How does a binder grip a mostly helical surface where charged and polar side chains lie among methionines and aromatic rings? It has to cover the oily patches while leaving the polar groups with partners. Here a nanobody faces that problem on a DUF2795 domain-containing protein from Halobacteria.

Target: MSDSDTEPVTVPRQVHCELKTLRQMGTHDMLSEDVLDGLEKYNFDAARQWVLEHPDEYIRSLEAGMRDETVAGTSSEA

Starting nanobody: QVQLVESGGGLVQPGGSLRLSCAASGFSLEDDSMTWVRQAPGKGPEWIATIMDFGKTPYADSTKGRFTISRDNAKNTLYLQMTSLKPEDTALYYCARDNDHFYNPGDFDYRGPGTQVTVSS

A model of the two together, with the target as the first chain:
């Protein structure tokens, strides 16, 4: 068993991009179901479907972070 | 080196227009989501618009319908076209590149020094 519960949650790139953008926008509460309203408002459909299908992973990502699958298992070089 | 340099700000009358530019070097704009943020005196930073990898361009409600974000990949330059400017749009506007990790919200890995926009009669 790895330390996966302390690792960022790995998601498809579009889900990562959409959730990161909504969080940076600061327009909706990411800790509540308000996130689903925000995702709908901006047509972030990939992220919305993922959150609905993976609610426990979404909640965990708010503390552990999120990583898109294209960089999973490696650090980005500076 | 990664560098972002904004330009195009200035003094403009209410109802006026400006186009802000953000020249990028050291990376390709088309590879990253890019964001415009503004900060007015006595206020915290306010997100304005993002141009995303997948072609979506969300806008803040305060500026929707008046501002347009775009980029020119050949010039590696991000733009913010502003119209119908109001005194409450007065702020320092800067462009930013988000980091690749979610767990530090608001943590841009690069941002420019900004360009001042002042809307006054």
């Amino acid at each position: 068993m790895s330390d996966s519960d302390t690792e960022p949650v790995t998601v498809p790139r579009q889900v990562h991009c959409e959730l990161k953008t909504l969080r940076q926008m600061g327009t909706h509460d990411m800790l509540s179901e308000d996130v689903l309203d925000g995702l709908e408002k901006y047509n972030f459909d990939a992220a919305r479907q993922w959150v609905l299908e993976h609610p426990d992973e979404y909640i965990r990502s708010l503390e552990a972070g999120m990583r898109d699958e294209t960089v999973a298992g490696t650090s980005s070089e500076a | 080196q990664v560098q972002l340099v904004e330009s195009g700000g200035g003094l403009v009358q209410p109802g006026g227009s400006l186009r802000l530019s953000c020249a990028a070097s050291g990376f390709s704009l088309e590879d990253d989501s890019m964001t415009w943020v503004r900060q007015a005196p006595g206020k915290g930073p306010e997100w304005i618009a993002t141009i995303m990898d997948f072609g979506k361009t969300p806008y803040a409600d305060s500026t929707k319908g008046r501002f347009t974000i775009s980029r020119d990949n050949a010039k590696n330059t991000l733009y913010l076209q502003m119209t119908s400017l109001k005194p409450e749009d007065t702020a320092l506007y800067y462009c930013a590149r988000d980091n690749d990790h979610f767990y530090n919200p608001g943590d841009f890995d690069y941002r420019g020094p900004g360009t001042q926009v002042t809307v006054s009669s």

All structures and outcomes are computed, and none is measured by experiment. Each step mutates the incumbent, the best design so far, which is replaced only when predicted binding improves. Mutated residues belong to the binder, and the partners they touch belong to the target. Numbering is sequential along each chain, with no antibody scheme.

## Step 1

In CDR3, His101 grazes target His16 and Lys20, while the Gly106 backbone hydrogen-bonds to Gln24. What is your call on p.His101Gly with p.Gly106Phe: keep, cut or indifferent?

Prediction: Indifferent; modelled binding is about flat. Gly101 has no lasting partner and Phe106 only brushes Gln24 and Met25. A new backbone hydrogen bond from binder Tyr103 to Arg23 may offset the loss.

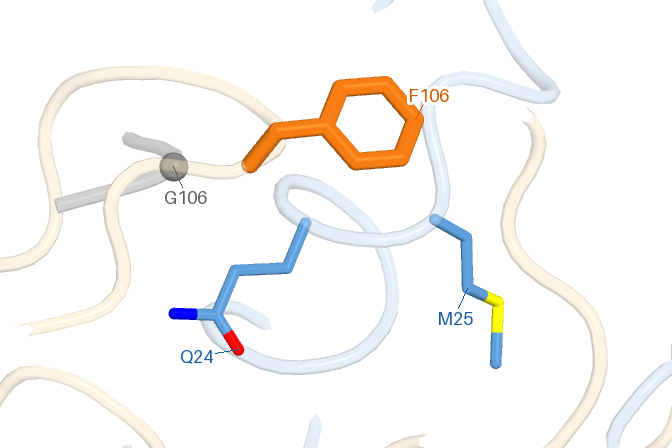
The p.Gly106Phe site, with the old residue gray, the new one orange, and target Gln24 and Met25 blue. Here and below, any dashes link polar atoms that lie close in one sampled model; the text follows the consensus of the predictions, so the two can differ.

## Step 2

CDR3's Phe102 lies against target Leu19, Lys20, Arg23, Gly65 and Met66, its backbone bonded to Arg23; Phe108 skims Gln24. Do p.Phe102Tyr and p.Phe108Tyr leave binding unchanged?

Prediction: Yes, roughly unchanged. Tyr102 only grazes Pro8, His16 and Met66, and Tyr108 has no steady partner. The contacts do not explain why so much lost packing is tolerated.

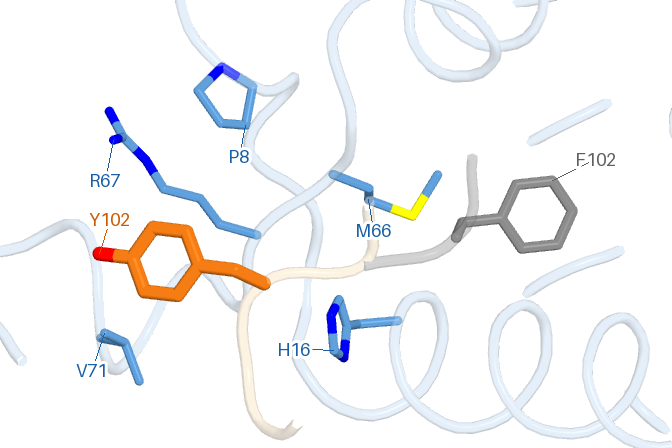
The p.Phe102Tyr site near target Pro8, His16 and Met66, with the old binder overlaid on the new pose.

## Step 3

CDR2's Pro58 rests on target Met25, Tyr42 and Phe44, while Phe102 covers the patch around Leu19 and Gly106 bonds to Gln24. Can p.Pro58Thr, p.Phe102Leu and p.Gly106Ala together be regarded as beneficial?

Prediction: No, they are detrimental to computed binding. No reliable pose emerges. Losing two packing rings is a plausible cause, but no mutation is isolated.

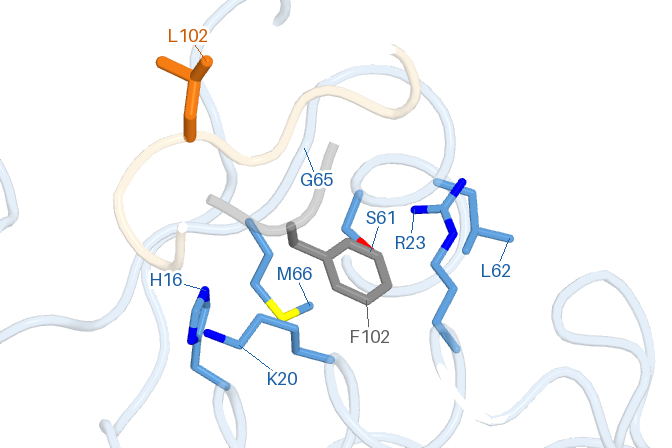
The p.Phe102Leu site, overlaid on the earlier pose near target Lys20, Arg23 and Met66.

## Step 4

CDR2's Thr50 touches target Thr21, Pro58 meets Met25, Tyr42 and Phe44, and CDR3's Asp98 lies against Lys20. Are p.Thr50Arg, p.Pro58Ser and p.Asp98Phe an upgrade over the incumbent?

Prediction: No, they are a large predicted downgrade. The binder cannot be placed with confidence. Two bulkier side chains may crowd the interface, or the proline may be missed.

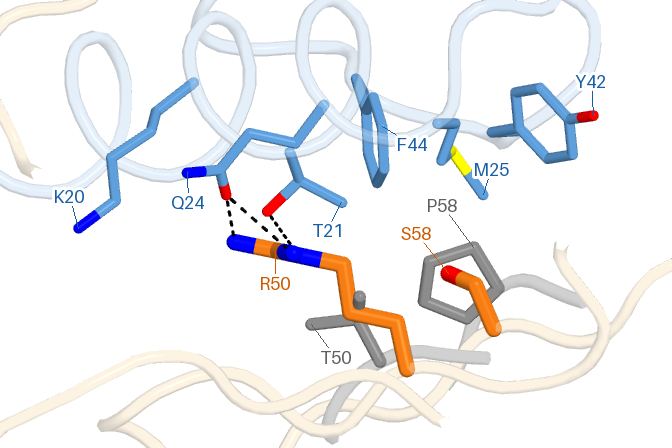
The p.Pro58Ser and p.Thr50Arg sites with target Thr21, Met25, Tyr42 and Phe44.

## Step 5

Asn104 in CDR3 makes only glancing contact with target Gln24. What verdict would you give p.Asn104Pro?

Prediction: Neutral; expected binding is flat. The Pro104 backbone hydrogen-bonds to Arg23, while binder Pro58 leaves Met25. Gain and loss may cancel.

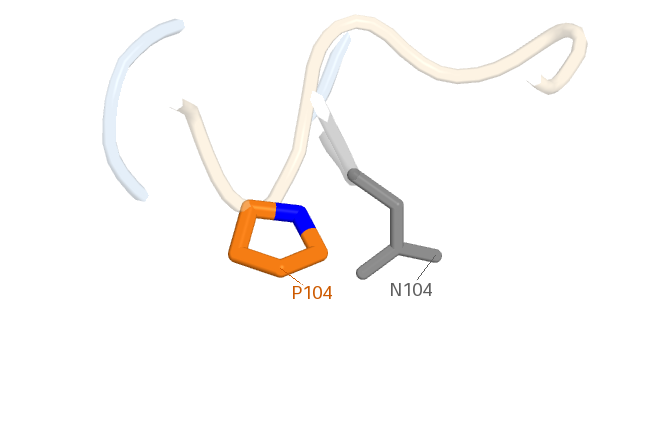
The p.Asn104Pro site, with no target residue near enough to draw.

## Step 6

Asp98 sits against target Lys20. Would you keep p.Asp98Val, cut it, or be indifferent?

Prediction: Keep; modelled binding improves, and this becomes the incumbent. Val98 contacts both Lys20 and Gln24. Binder Trp47 gains Tyr42, and the backbone bond of binder Asn99 moves from Lys20 to Gln24. Aspartate forms no salt bridge here, so valine probably supplies packing without the cost of stripping water from a charge.

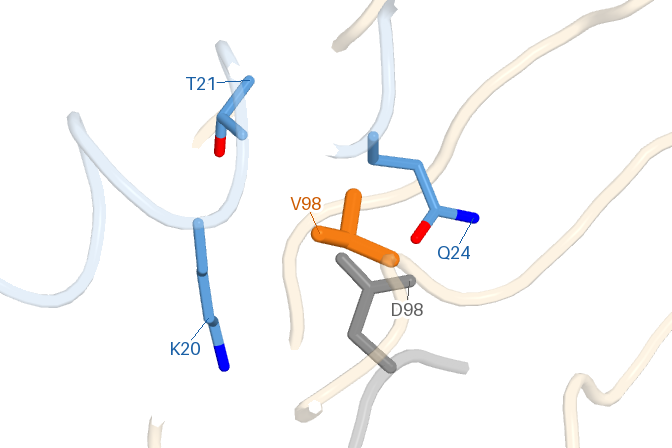
The p.Asp98Val site with target Lys20, Thr21 and Gln24.

## Step 7

CDR2's Met52 nestles among target Cys17, Glu18, Thr21 and Phe44. Does p.Met52Leu leave binding unchanged?

Prediction: No, predicted binding goes down. Leucine touches the same residues and CDR3 even gains backbone bonds, so the contacts give no explanation. Flexible, unbranched methionine may simply fit better.

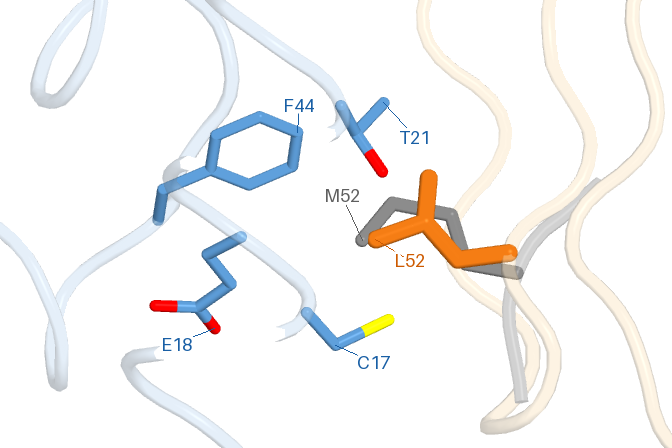
The p.Met52Leu site with target Cys17, Glu18, Thr21 and Phe44.

## Step 8

In the incumbent, Tyr103 of CDR3 bonds to target Met66, backbone to backbone. Is p.Tyr103Lys beneficial for engaging the target?

Prediction: No, it is computed to be inconsequential. Lys103 leans on Gly65, and binder Phe102 gains Ser61 and a bond to Arg23, while binder Asn99 loses Gln24. The tyrosine ring appears dispensable.

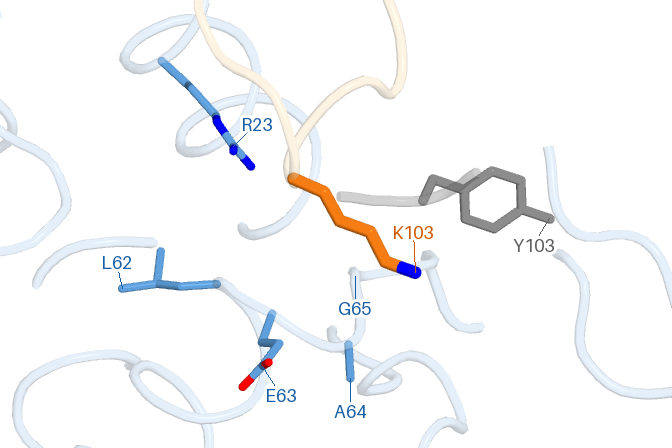
The p.Tyr103Lys site near target Arg23, Ala64 and Gly65, with the old binder overlaid on the new pose.

## Step 9

CDR2's Lys56 forms a salt bridge with target Glu18, hydrogen-bonds to the Asn43 backbone and lies along Phe44. Is p.Lys56Trp an upgrade?

Prediction: No, it is a steep downgrade in modelled binding, with no dependable pose. A rigid, bulky indole probably cannot replace a slender chain with a charged tip.

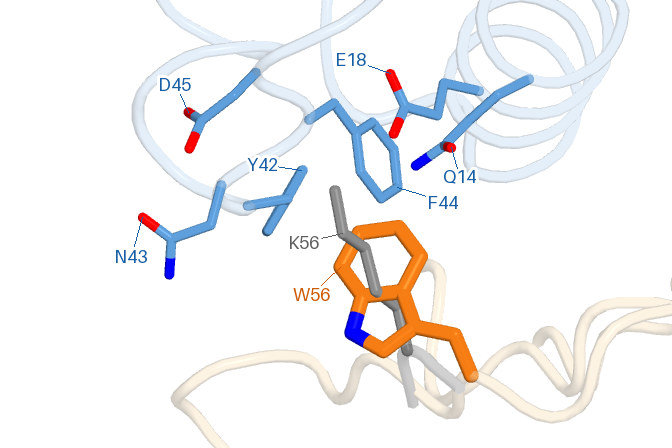
The p.Lys56Trp site with target Glu18, Asn43 and Phe44.

## Step 10

Lys56 reaches target Glu18, Asn43 and Phe44. How would you judge p.Lys56Ser, which puts a small polar group there?

Prediction: Unfavourable; expected binding goes down. Serine merely brushes Tyr42 and Phe44 and seems too short to reach lysine's polar partners. Avoiding bulk is apparently not enough.

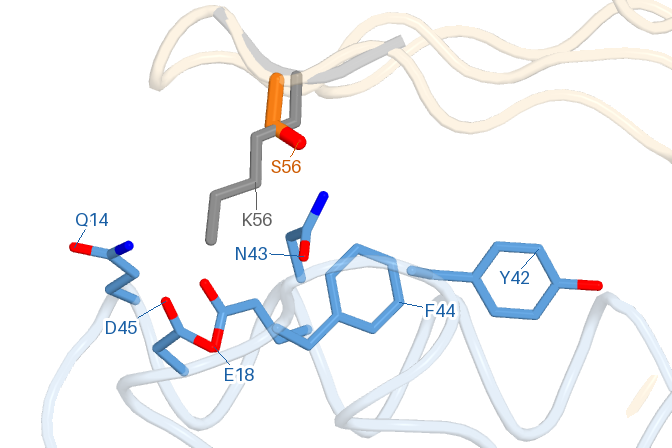
The p.Lys56Ser site with target Glu18, Tyr42, Asn43 and Phe44.

## Step 11

The same lysine offers its tip to target Glu18 and Asn43 and its flank to Phe44. What is your call on p.Lys56Glu: keep, cut or indifferent?

Prediction: Cut; predicted binding worsens greatly, and the pose is uncertain. A carboxylate would likely repel Glu18, and it cannot donate a hydrogen bond to the Asn43 backbone.

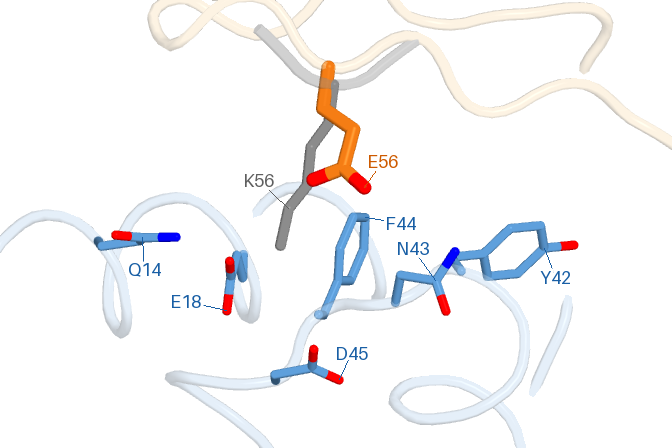
The p.Lys56Glu site, overlaid on the earlier pose near target Glu18, Asn43 and Phe44.

## Step 12

Asp53 in CDR2 forms a salt bridge with target Arg13. Does p.Asp53Trp leave binding as it is?

Prediction: No, computed binding falls. Tryptophan spreads over Arg13, Gln14 and Cys17, but binder Phe54 loses Arg13 and binder Lys56 loses its bridge to Glu18. The added surface apparently fails to repay the lost charge pairing.

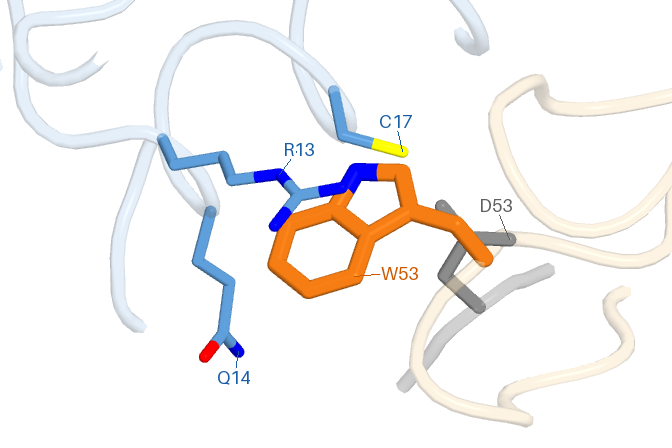
The p.Asp53Trp site with target Arg13, Gln14 and Cys17.

## Step 13

The backbones of Asn99 and Tyr103 bond to target Gln24 and Met66 respectively, and Asn104 has no steady partner. Can p.Asn99Ser, p.Tyr103Lys and p.Asn104Pro be regarded as beneficial?

Prediction: Yes, they benefit modelled binding, and all three join Val98 in the incumbent. The Ser99 and Pro104 backbones bond to Gln24, while Lys103 only skims Arg23 and Gln24. Binder Asp100 gains a backbone bond to His16, and binder Phe102 gains one to Arg23 along with contact to Ser61.

The loop may be settling into a better shape. The lysine and proline are each neutral alone in earlier designs, and the serine is never tried alone, so the credit stays with the set.

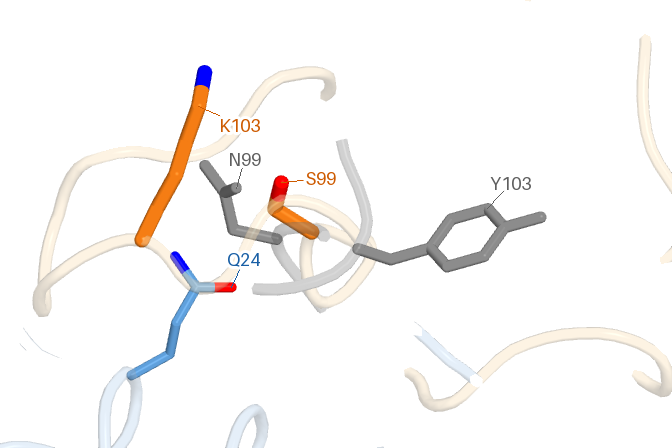
The p.Tyr103Lys and p.Asn99Ser sites with target Gln24, the old binder overlaid on the new pose.

## Step 14

Lys56 still meets target Glu18, Asn43 and Phe44. CDR3's Asp100 has a salt bridge to Lys20 and a backbone bond to His16. Is p.Lys56His with p.Asp100Trp an upgrade?

Prediction: No, a large downgrade is expected. His56 touches Phe44 and bonds to the Tyr42 backbone, while Trp100 keeps the bond to His16 and rests against it. Both salt bridges vanish, as do backbone bonds from binder Ser99 and Phe102. Either mutation could be responsible.

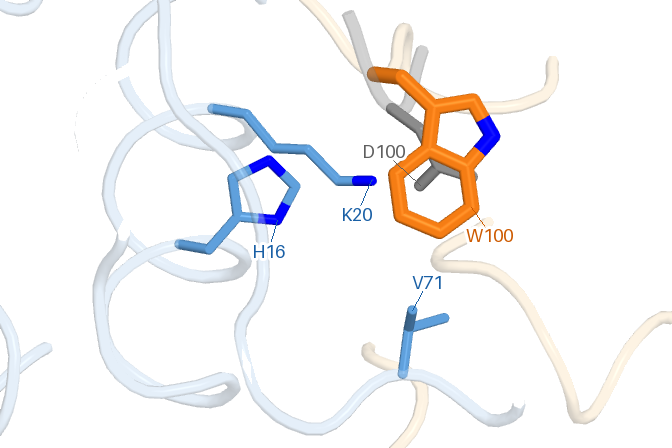
The p.Asp100Trp site with target His16, Lys20 and Val71.

## Step 15

The Ser99 backbone bonds to target Gln24, and CDR3's Pro105 rests on Gln24 and Gly26. What verdict would you give p.Ser99Asp with p.Pro105Thr?

Prediction: Unfavourable; computed binding drops. Asp99 adds a hydrogen bond to Gln24, and Thr105 bonds to the backbones of Gln24, Met25 and Gly26. However, binder Pro104 loses its bond, and binder Phe102 trades Ser61 and Gly65 for Met30. The new bonds may not cover the costs of desolvation and a looser loop.

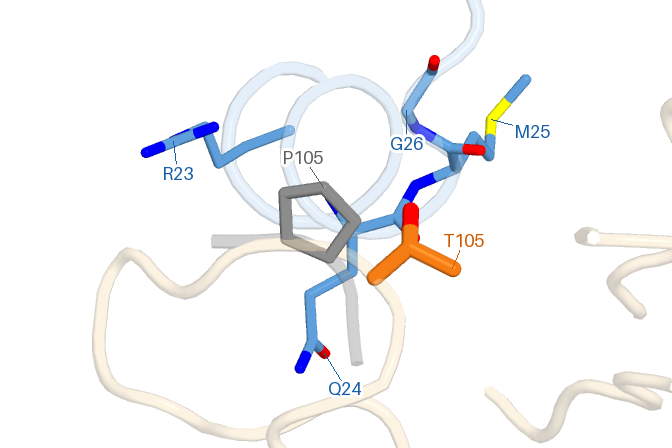
The p.Pro105Thr site with target Arg23, Gln24, Met25 and Gly26.

## Step 16

Asp53 pairs with target Arg13, and Phe108 now presses on Gln24. Keep, cut or indifferent for p.Asp53Ser with p.Phe108Ala?

Prediction: Cut; modelled binding worsens sharply. Ser53 scarcely reaches Cys17, and Ala108 only grazes Gln24. Binder Phe102, Pro104 and Asp107 lose backbone bonds. The missing salt bridge and weaker support for CDR3 may both contribute.

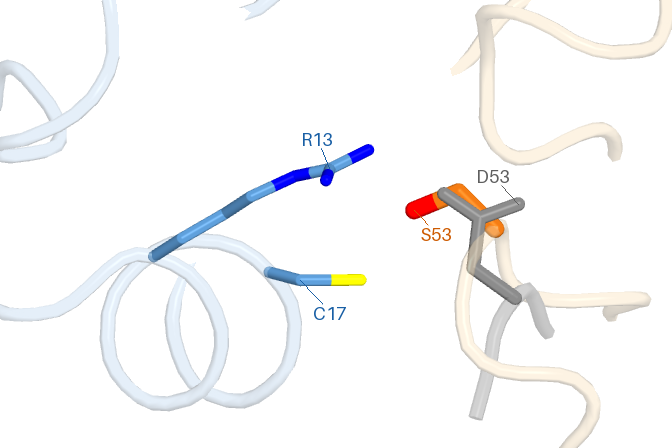
The p.Asp53Ser site with target Arg13 and Cys17.

## Step 17

Neither Leu29 in CDR1 nor Gly106 in CDR3 has a steady target contact in this incumbent. Do p.Leu29Ile and p.Gly106Phe leave binding unchanged?

Prediction: No, predicted binding goes up, and both enter the incumbent. Phe106 bonds to Gln24 backbone to backbone, while Ile29 still has no partner. Binder Lys56 loses its bridge to Glu18, and binder Pro105 leaves Gln24.

Replacing glycine may steady the loop. Yet Phe106 is also part of the neutral pair in step 1, so its value may depend on context, and an indirect effect of Ile29 remains possible.

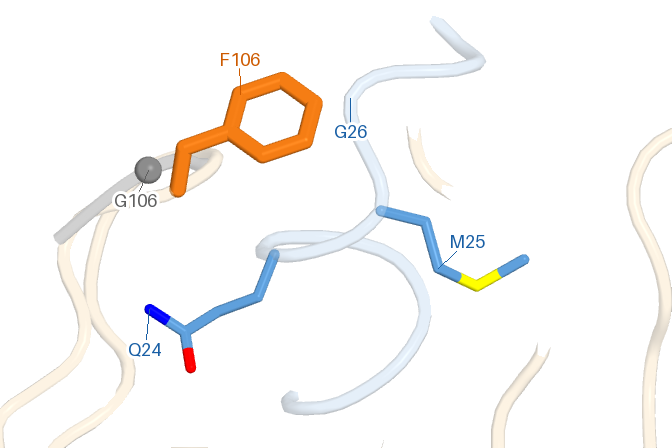
The p.Gly106Phe site with target Gln24, Met25 and Gly26.

## Step 18

Met52 contacts target Cys17, Glu18, Thr21 and Phe44, and its CDR2 neighbour Phe54 covers Arg13, Gln14 and Cys17. In CDR3, the Asp107 backbone bonds to Gln24. Are p.Met52Leu, p.Phe54Tyr and p.Asp107Tyr beneficial together?

Prediction: No, they are expected to be detrimental. Leu52 and Tyr107 keep the old contacts, while Tyr54 leaves Arg13 and hydrogen-bonds to Glu18. Given step 7, leucine could account for the decline, leaving the tyrosines' effects unresolved.

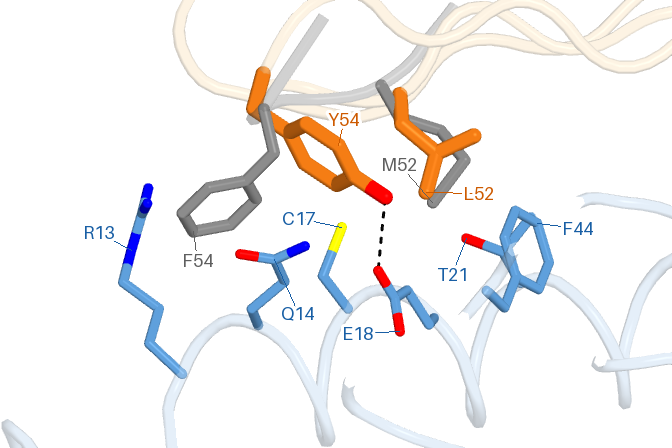
The p.Met52Leu and p.Phe54Tyr sites with target Arg13, Cys17, Glu18 and Phe44.

## Step 19

Pro58 lies on target Tyr42 and Phe44, the Pro104 backbone bonds to Gln24, and Pro105 touches Gly26. Are p.Pro58Val, p.Pro104Asp and p.Pro105Leu an upgrade?

Prediction: No, they are a severe downgrade in computed binding. Val58 keeps both aromatic partners, but Asp104 disengages, Leu105 shifts to Arg23 and binder Ser99 loses Gln24. Removing adjacent prolines may unsettle CDR3, though the three mutations are not separated.

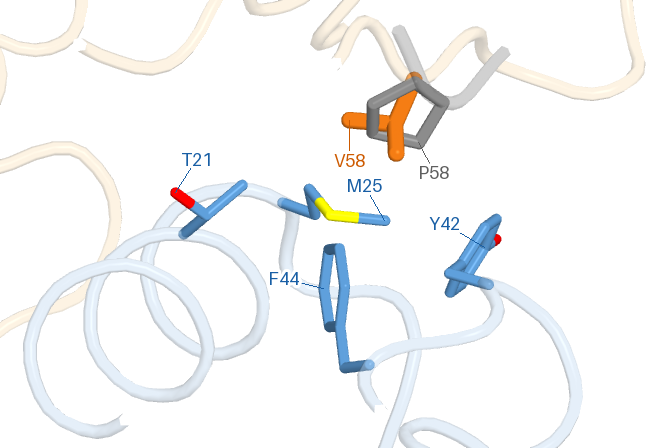
The p.Pro58Val site with target Thr21, Met25, Tyr42 and Phe44.

## What the predictions favor

The best design carries p.Leu29Ile, p.Asp98Val, p.Asn99Ser, p.Tyr103Lys, p.Asn104Pro and p.Gly106Phe. Its predicted binding is far better than the start's, and its interface is modelled with confidence.

Final nanobody: QVQLVESGGGLVQPGGSLRLSCAASGFSIEDDSMTWVRQAPGKGPEWIATIMDFGKTPYADSTKGRFTISRDNAKNTLYLQMTSLKPEDTALYYCARVSDHFKPPFDFDYRGPGTQVTVSS

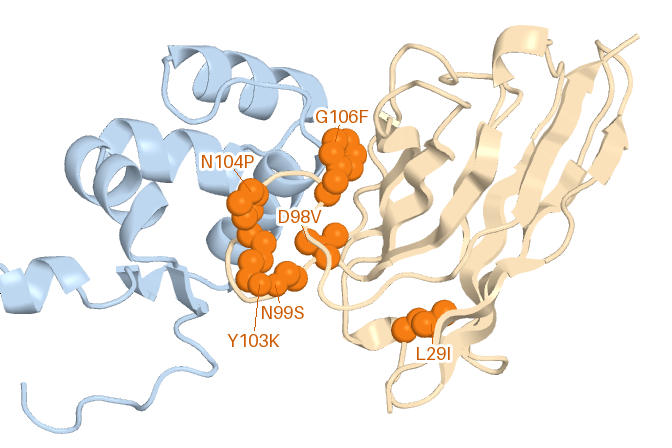
The final complex, with the target pale blue, the binder pale orange and the side chains that differ from the start as orange spheres.

In CDR2, the predictions favor the original chemistry: flexible methionine at 52 against target Cys17 and Phe44, an acid at 53 facing Arg13, and lysine at 56. That lysine's bridge to Glu18 is absent from the final model, so its reach to Asn43 and Phe44 may matter as much as its charge. Binder Trp47, Thr50, Phe54 and Pro58 supply further packing, and binder Asp61 pairs with Lys41, though none of these is tested alone.

In CDR3, they favor small, nonpolar valine at 98 and a loop that presents its backbone to target Gln24, through binder Ser99, Pro104, Phe106 and Asp107. Binder Asp100 pairs with Lys20, binder Phe108 rests on Gln24, and binder Phe102 spans the patch around Leu19 and Met66. Tyrosines at 102 and 108 are tolerated in the starting design, and position 103 needs no ring.

The predictions argue against leucine at 52, replacing Lys56, and trading a salt bridge for aromatic bulk. Combinations that remove the interface prolines also fare poorly, even when they add hydrogen bonds.